Scientist: A tyrosine sits midway along the strand of dynein light chain that this 90-residue minibinder pairs with.

The target sequence is: MCDRKAVIKNADMSEEMQQDSVECATQALEKYNIEKDIAAHIKKGFDKKYNPTWHCIVGRNFGSYVTHETKHFIYFYLGQVAILLFKSG

The starting binder is: GSERLYNEPMILQLEDENGLKHTFILPGKKRTERKVRIYQRFFELAKERGGDYKAAFLELAESLEDEGVSEEEAEEVLDELEKILVLRAQ

Predicted structure:
């Protein structure tokens, strides 16, 4: 049983999408062990539900610079894993 | 002396003159409180200049010389910011 704590560090995103992000990431972490596969799962889910084009980065301690649309950005931890999810089209 | 150290990643966000959001994520590593404040000043300068982070970087670099910030800390901050600015094209 994996009970990972979700901590949202920064979000410009509807509450519903934020909840979907955490849920989708939880499912991805249960299914995949490789960060790239976890990120791909999350991106695919969001592209399908909320339209392309989403980008996802999963890692423990990464730097990044991204540009993104308003209302379509979240950066959160699920346990010790950091997840960056944003839409840039 | 001994200052409080911070390990958390830092998130710096700004909006440019066209309304596009820019988000910088700095990886977690040990930083002094003074260094954290320098990053925050960069963010504030960029915001004051309408998202012009290149101008903010130059202004920050000048102010660090004027305020007597340790040369080592100034170099580390400026180097990290410069690397992030180079990565902007991704």

How do they fit together?

Colleague: The structures and outcomes here are all predicted, and none is measured. That tyrosine is target Tyr65. The binder's second strand runs alongside it, with Lys21, Thr23 and Ile25 making backbone hydrogen bonds to target His68, Val66 and Ser64, respectively. Each candidate is built on and compared with the working design, meaning the best so far.

Scientist: What does Phe24→Asp do in that second strand?

Colleague: It is predicted to be deleterious. Both side chains rest against target Tyr65, but a small, charged carboxylate is probably a poorer partner for the aromatic ring and costs more to pull out of water. Added contacts from binder Lys21 and His22 do not make up the difference.

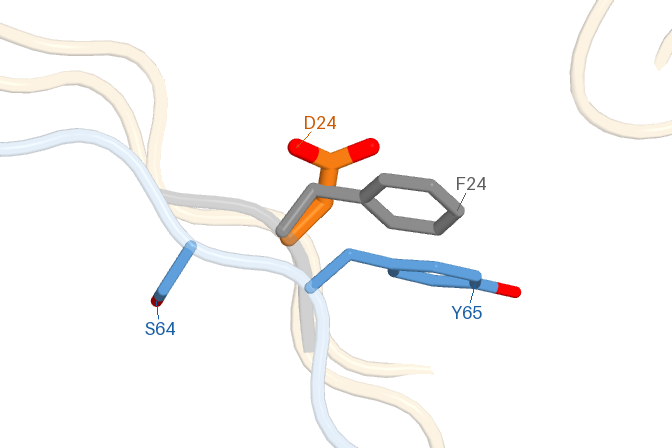
Phe24→Asp is shown with the old side chain in gray, the new one in orange, and target Ser64 and Tyr65 in blue. In every panel, a dashed line is a polar contact in that particular model; only those that persist from model to model count as bonds in the text.

Scientist: And Ile11→Leu + Leu26→Glu, one in each strand?

Colleague: The pair is predicted to be strongly deleterious, and the binder cannot be placed reliably. Binder Ile11 normally lies against target Lys9, Asn10 and Tyr75, while Leu26 has no consistent target contact. Leucine may fit that patch less well, or glutamate may disturb the binder's own fold.

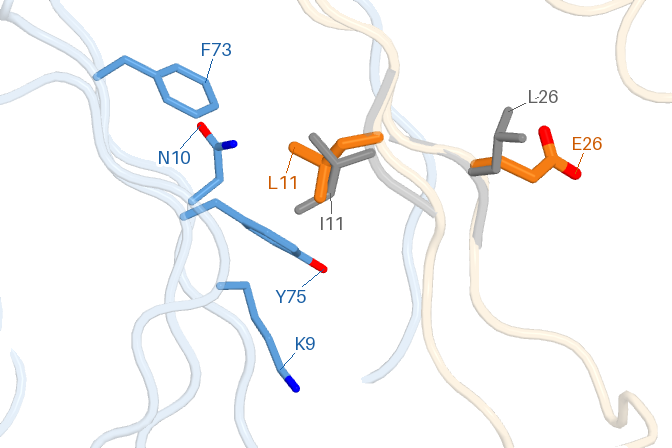
Ile11→Leu + Leu26→Glu is shown with target Lys9, Asn10, Phe73 and Tyr75.

Scientist: How about Phe24→Val + Pro27→Phe?

Colleague: This is predicted to be strongly deleterious too, with no dependable binding arrangement. It removes the ring beside target Tyr65 and replaces a compact loop proline that nestles against target Asn61, Phe62 and Gly63. Phenylalanine could crowd that loop, though this candidate cannot separate the effects.

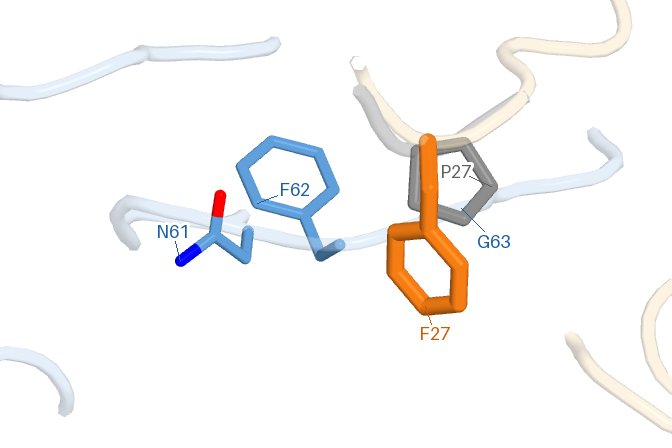
Pro27→Phe is shown with target Asn61, Phe62 and Gly63.

Scientist: What comes of Glu8→Tyr + Thr23→Ile?

Colleague: A deleterious effect is predicted, and the binder's position becomes uncertain. Tyrosine cannot reproduce the salt bridge from binder loop residue Glu8 to target Lys9. Isoleucine lacks the hydroxyl that lets Thr23 hydrogen-bond to target His68, and needs more room beside target Phe73. Either substitution could be responsible.

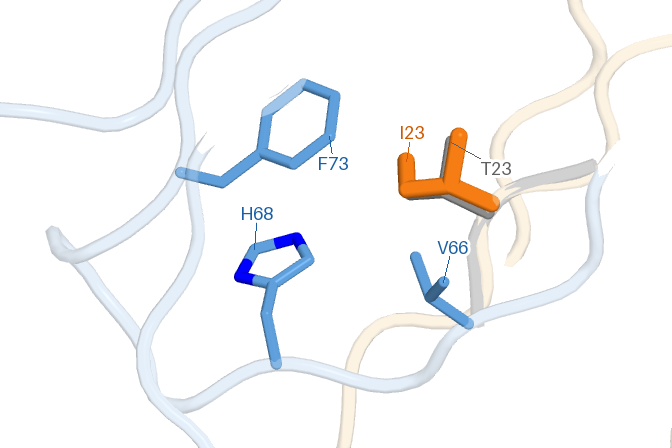
Thr23→Ile is shown with target Val66, His68 and Phe73.

Scientist: What about the strand neighbors, His22→Tyr + Thr23→Gly?

Colleague: Together they are predicted to be deleterious, leaving no trustworthy complex to inspect. Binder His22 hydrogen-bonds to target Tyr65 and lies against it and Thr67, a fit that a larger ring might upset. Glycine removes the side chain meeting target His68 and Phe73, and tends to destabilize strands.

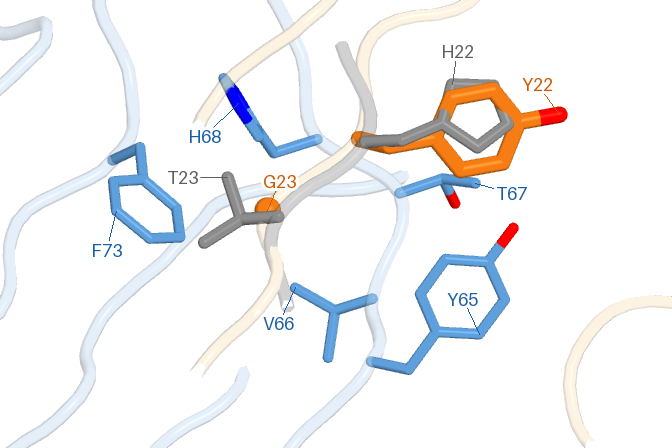
His22→Tyr + Thr23→Gly is shown with target Tyr65, Thr67, His68 and Phe73.

Scientist: How does Gln13→Ser + Gly19→Tyr fare?

Colleague: It is predicted to be severely deleterious, with the docking left unresolved. Serine may be too short to keep the hydrogen bond from binder Gln13, in the first strand, to target Asn10. Binder Gly19 only grazes target Thr70, and tyrosine might not suit the space or backbone shape there.

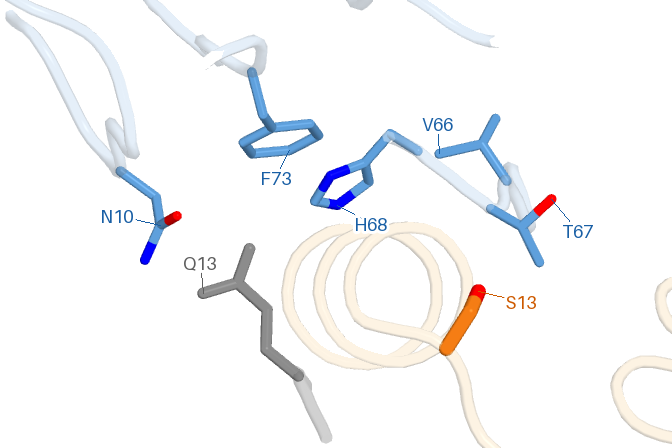
Gln13→Ser is overlaid on the working design's pose, with target Asn10, His68 and Phe73.

Scientist: And Gln13→Ile + Phe24→Ile?

Colleague: That combination is predicted to be neutral. Binder Ile13 gives up the hydrogen bond and just brushes target Asn10 and Phe73, while Ile24 maintains nonpolar contact with target Tyr65. Neither that bond nor the phenyl ring seems indispensable, although opposing effects could cancel. The starting binder remains the working design.

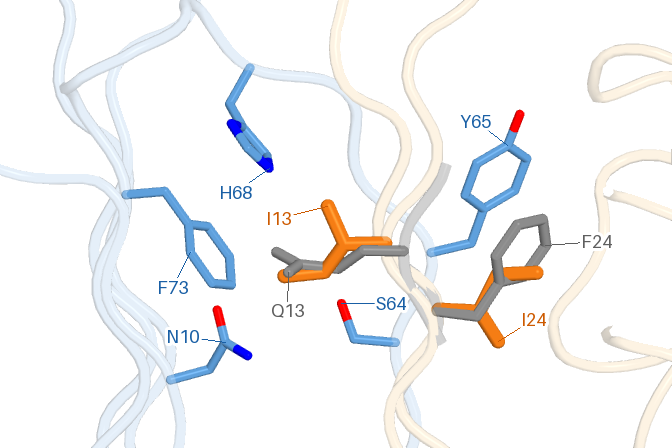
Gln13→Ile + Phe24→Ile is shown with target Asn10, Tyr65 and Phe73.

Scientist: What happens with Pro27→Thr + Arg88→Ile?

Colleague: The prediction is strongly deleterious, without a reliable placement. Threonine removes proline's backbone constraint beside target Phe62 and Gly63. Binder Arg88, in the third helix, both leans on target Tyr65 and hydrogen-bonds to it, and an isoleucine side chain cannot form that bond. Both losses might matter.

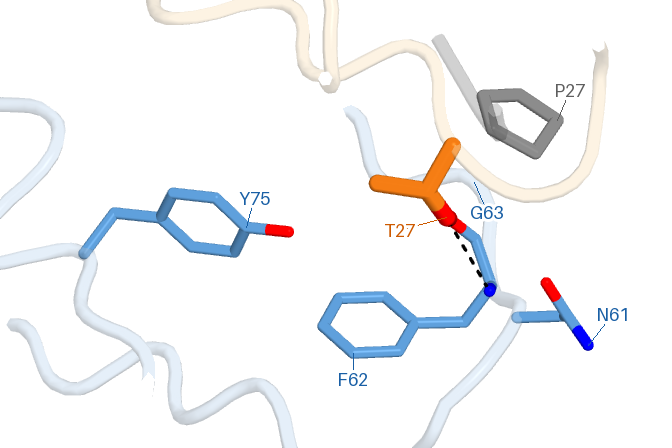
Pro27→Thr is shown with target Asn61, Phe62, Gly63 and Tyr75.

Scientist: What is the result for Gln13→Asn + Ile25→Tyr?

Colleague: They are predicted to be highly deleterious, and no convincing complex emerges. Asparagine shortens the reach toward target Asn10. Binder Ile25 fits against target Tyr75 and Leu84, where a longer, polar-tipped ring may be hard to accommodate.

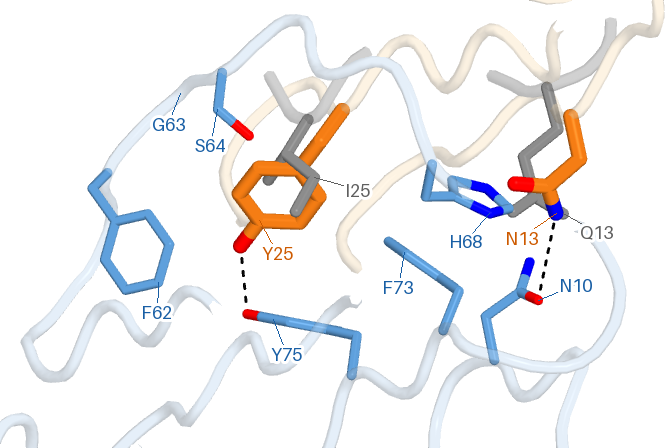
Gln13→Asn + Ile25→Tyr is shown with target Asn10, Ser64 and Tyr75.

Scientist: And Ile25→Trp by itself?

Colleague: Even alone, it is predicted to be strongly deleterious, again leaving the binder's position unclear. Tryptophan is hydrophobic, so size and shape are the likely trouble. A bulky ring against target Tyr75 and Leu84 could pry apart the backbone pairing with target Ser64.

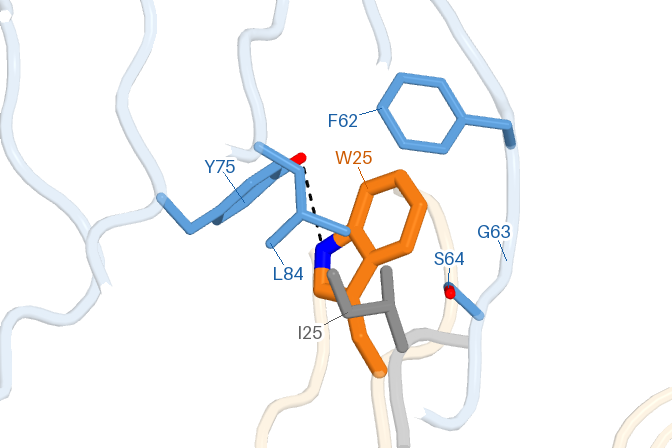
Ile25→Trp is shown with target Ser64, Tyr75 and Leu84.

Scientist: What does Thr23→Asp + Pro27→Asn do?

Colleague: The net effect is predicted to be neutral, so neither is kept. Binder Asp23 preserves the bonds to target Val66 and His68. Asn27 hydrogen-bonds to the backbone of target Arg60 and Phe62, and to Tyr75 and Tyr77. Other contacts disappear, including the bond from binder Gly28 to target Asn61. Those losses, and the cost of stripping water from polar groups, may offset the gains.

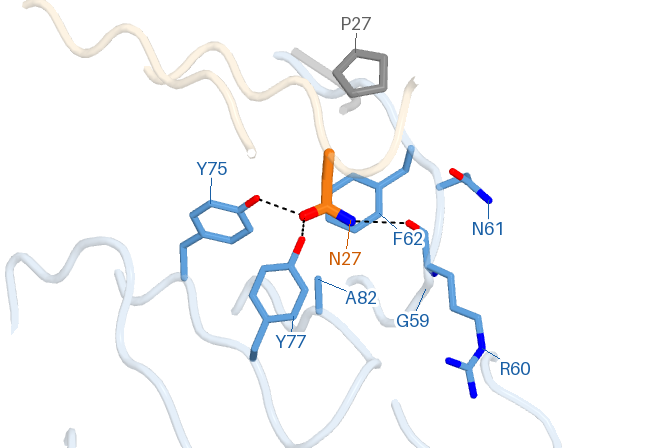
Pro27→Asn is shown with target Arg60, Phe62, Tyr75 and Tyr77.

Scientist: How about Phe24→Met + Tyr53→Phe?

Colleague: This pair is predicted to be beneficial and enters the working design. Binder Met24 stays against target Tyr65, and Phe53, in the second helix, now settles onto that ring, which Tyr53 only skims. In the third helix, binder Ile84 gains contact with target Ser64, and Leu85 with Tyr65. A snugger nonpolar surround for the tyrosine may explain it, though neither substitution can be credited alone.

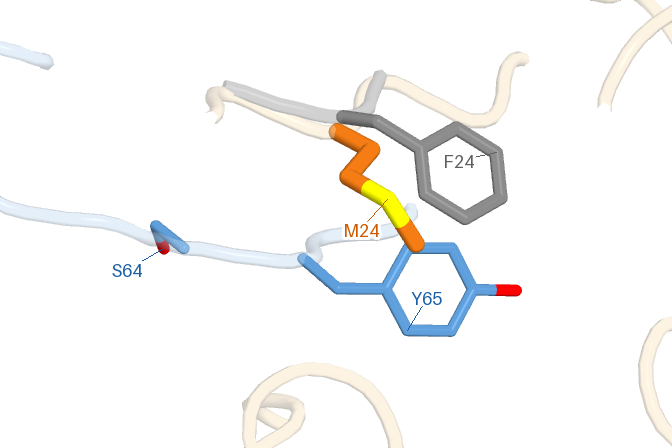
Phe24→Met is shown with target Ser64 and Tyr65.

Scientist: And Leu20→Glu, early in the second strand?

Colleague: It is predicted to be neutral, and leucine stays. Both side chains lie against target Thr67, so glutamate's methylene groups may supply enough contact there.

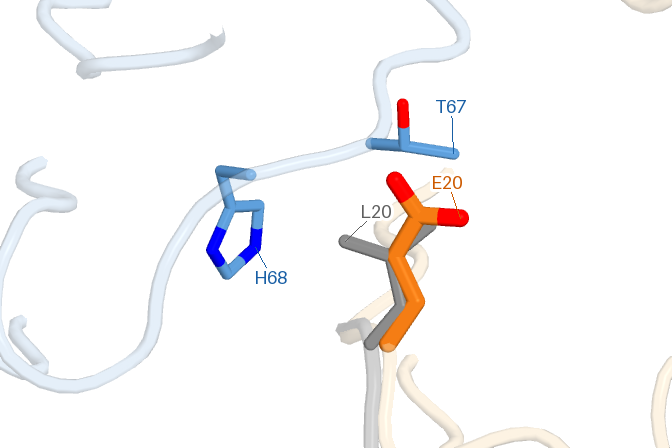
Leu20→Glu is shown with target Thr67 and His68.

Scientist: What comes of Met24→Val?

Colleague: Valine is predicted to be beneficial and is carried forward. It touches target Tyr65 as methionine does, while binder Arg88 loses its packing against that ring, so the contacts do not explain the gain. Valine's preference for strands may help. This also suggests that Pro27→Phe is the liability in the earlier pairing with Val24, although the background differs.

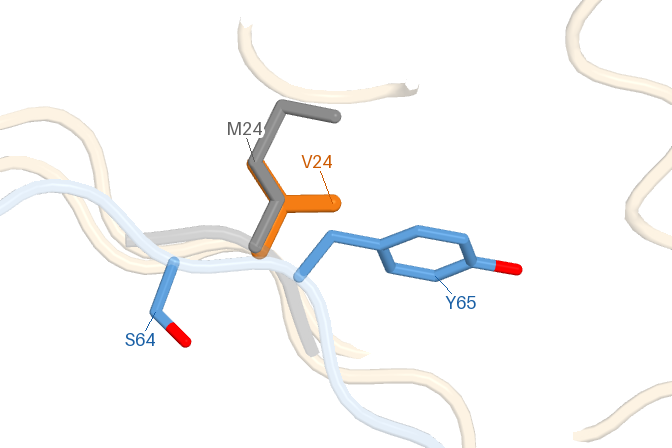
Met24→Val is shown with target Ser64 and Tyr65.

Scientist: What about Pro9→Tyr + Lys21→Arg?

Colleague: That candidate is predicted to be strongly deleterious. Binder Tyr9 presses against target Tyr75, which the loop proline scarcely reaches, and Arg21 retains lysine's contacts with target His68 and Thr70. However, the binder shifts, and its Glu8 loses the salt bridge to target Lys9. The new contact may come at the expense of the overall fit.

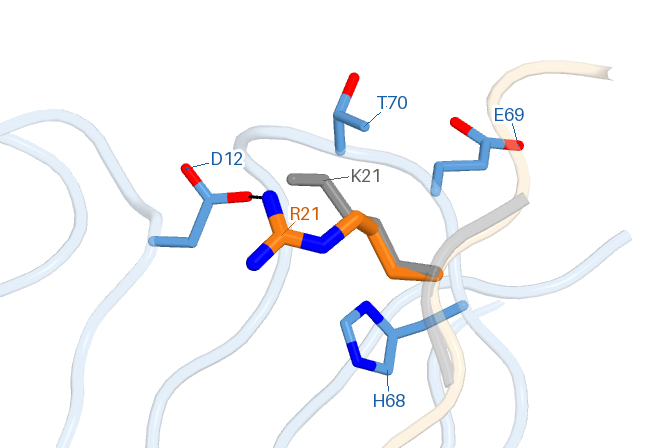
Lys21→Arg is shown with target Asp12, His68 and Thr70.

Scientist: How does Leu12→Phe + Thr23→Val fare?

Colleague: The two are predicted to be beneficial together, and both join the working design. Binder Val23 keeps the backbone bond to target Val66 and the contact with Phe73, but gives up the hydrogen bond to His68. Binder Ile11 now reaches Phe73 as well. A nonpolar group of threonine's size may suit that ring. Binder position 12 has no persistent target contact before or after, so any contribution probably comes through the fold.

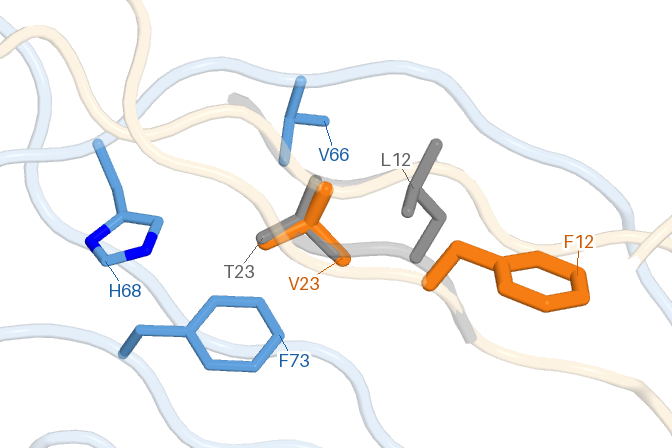
Leu12→Phe + Thr23→Val is shown with target Val66, His68 and Phe73.

Scientist: And Val23→Ile + Pro27→Ser?

Colleague: A strongly deleterious effect is predicted, with no clear docking. Isoleucine adds bulk beside target Phe73, while serine may loosen the binder loop against target Phe62 and Gly63. Both candidates containing Ile23 lose ground, but each carries another substitution, so crowding remains a suspicion.

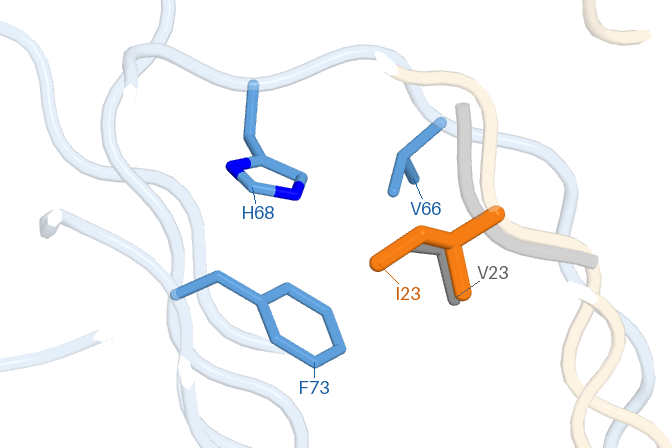
Val23→Ile is shown with target Val66, His68 and Phe73.

Scientist: What happens with Lys21→Arg + Phe53→Gln?

Colleague: It is predicted to be severely deleterious. Yet binder Arg21 forms a salt bridge with target Asp12 while leaving Thr70, and binder Gln53 and Arg88 both hydrogen-bond to target Tyr65. The contacts offer no clear explanation. Glutamine still touches that ring but may cover it less favorably than phenylalanine, or arginine may carry a cost of its own.

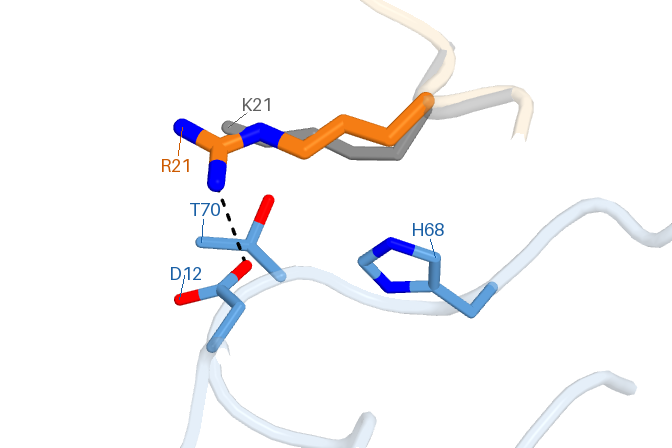
Lys21→Arg is shown with target Asp12, His68 and Thr70.

Scientist: Which design is best overall?

Colleague: The one carrying Leu12→Phe + Thr23→Val + Phe24→Val + Tyr53→Phe. It is predicted to be far better than the start, with a confidently modelled interface.

Its sequence is: GSERLYNEPMIFQLEDENGLKHVVILPGKKRTERKVRIYQRFFELAKERGGDFKAAFLELAESLEDEGVSEEEAEEVLDELEKILVLRAQ

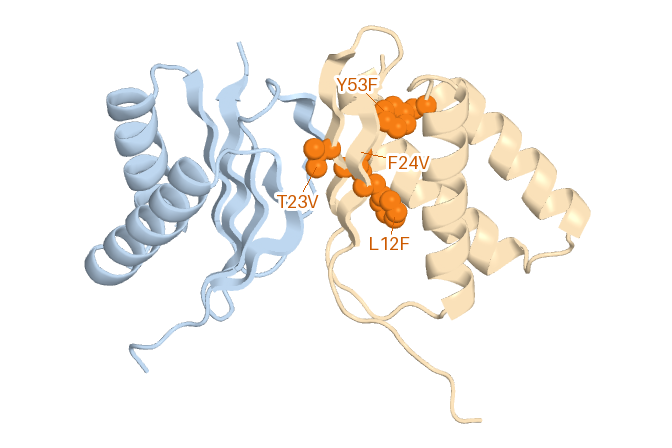
The whole final complex is shown with the target in pale blue, the binder in pale orange, and side chains that differ from the start as orange spheres.

Scientist: So what does this target want from a binder?

Colleague: The predictions favor a strand whose positions 21, 23 and 25 pair with the backbone of target His68, Val66 and Ser64. Along it they favor compact, branched, nonpolar side chains: Val23 against target Phe73, Val24 against Tyr65, and Ile25 against Tyr75 and Leu84. Target Tyr65 does best in a largely nonpolar surround that includes binder Phe53 and Leu85, with His22 supplying a hydrogen bond and Arg88 touching it again in the final model. On the flanks, binder Ile11 covers target Asn10, Phe73 and Tyr75, and Pro27 fits against target Phe62 and Gly63.

The clearest things to avoid in the binder are aspartate at 24 and a large ring at 25. Ile23, Arg21 and most of the replacements for Pro27 are suspect, though only from paired substitutions. Overall, the predictions favor close, suitably sized packing over simply adding hydrogen bonds or salt bridges.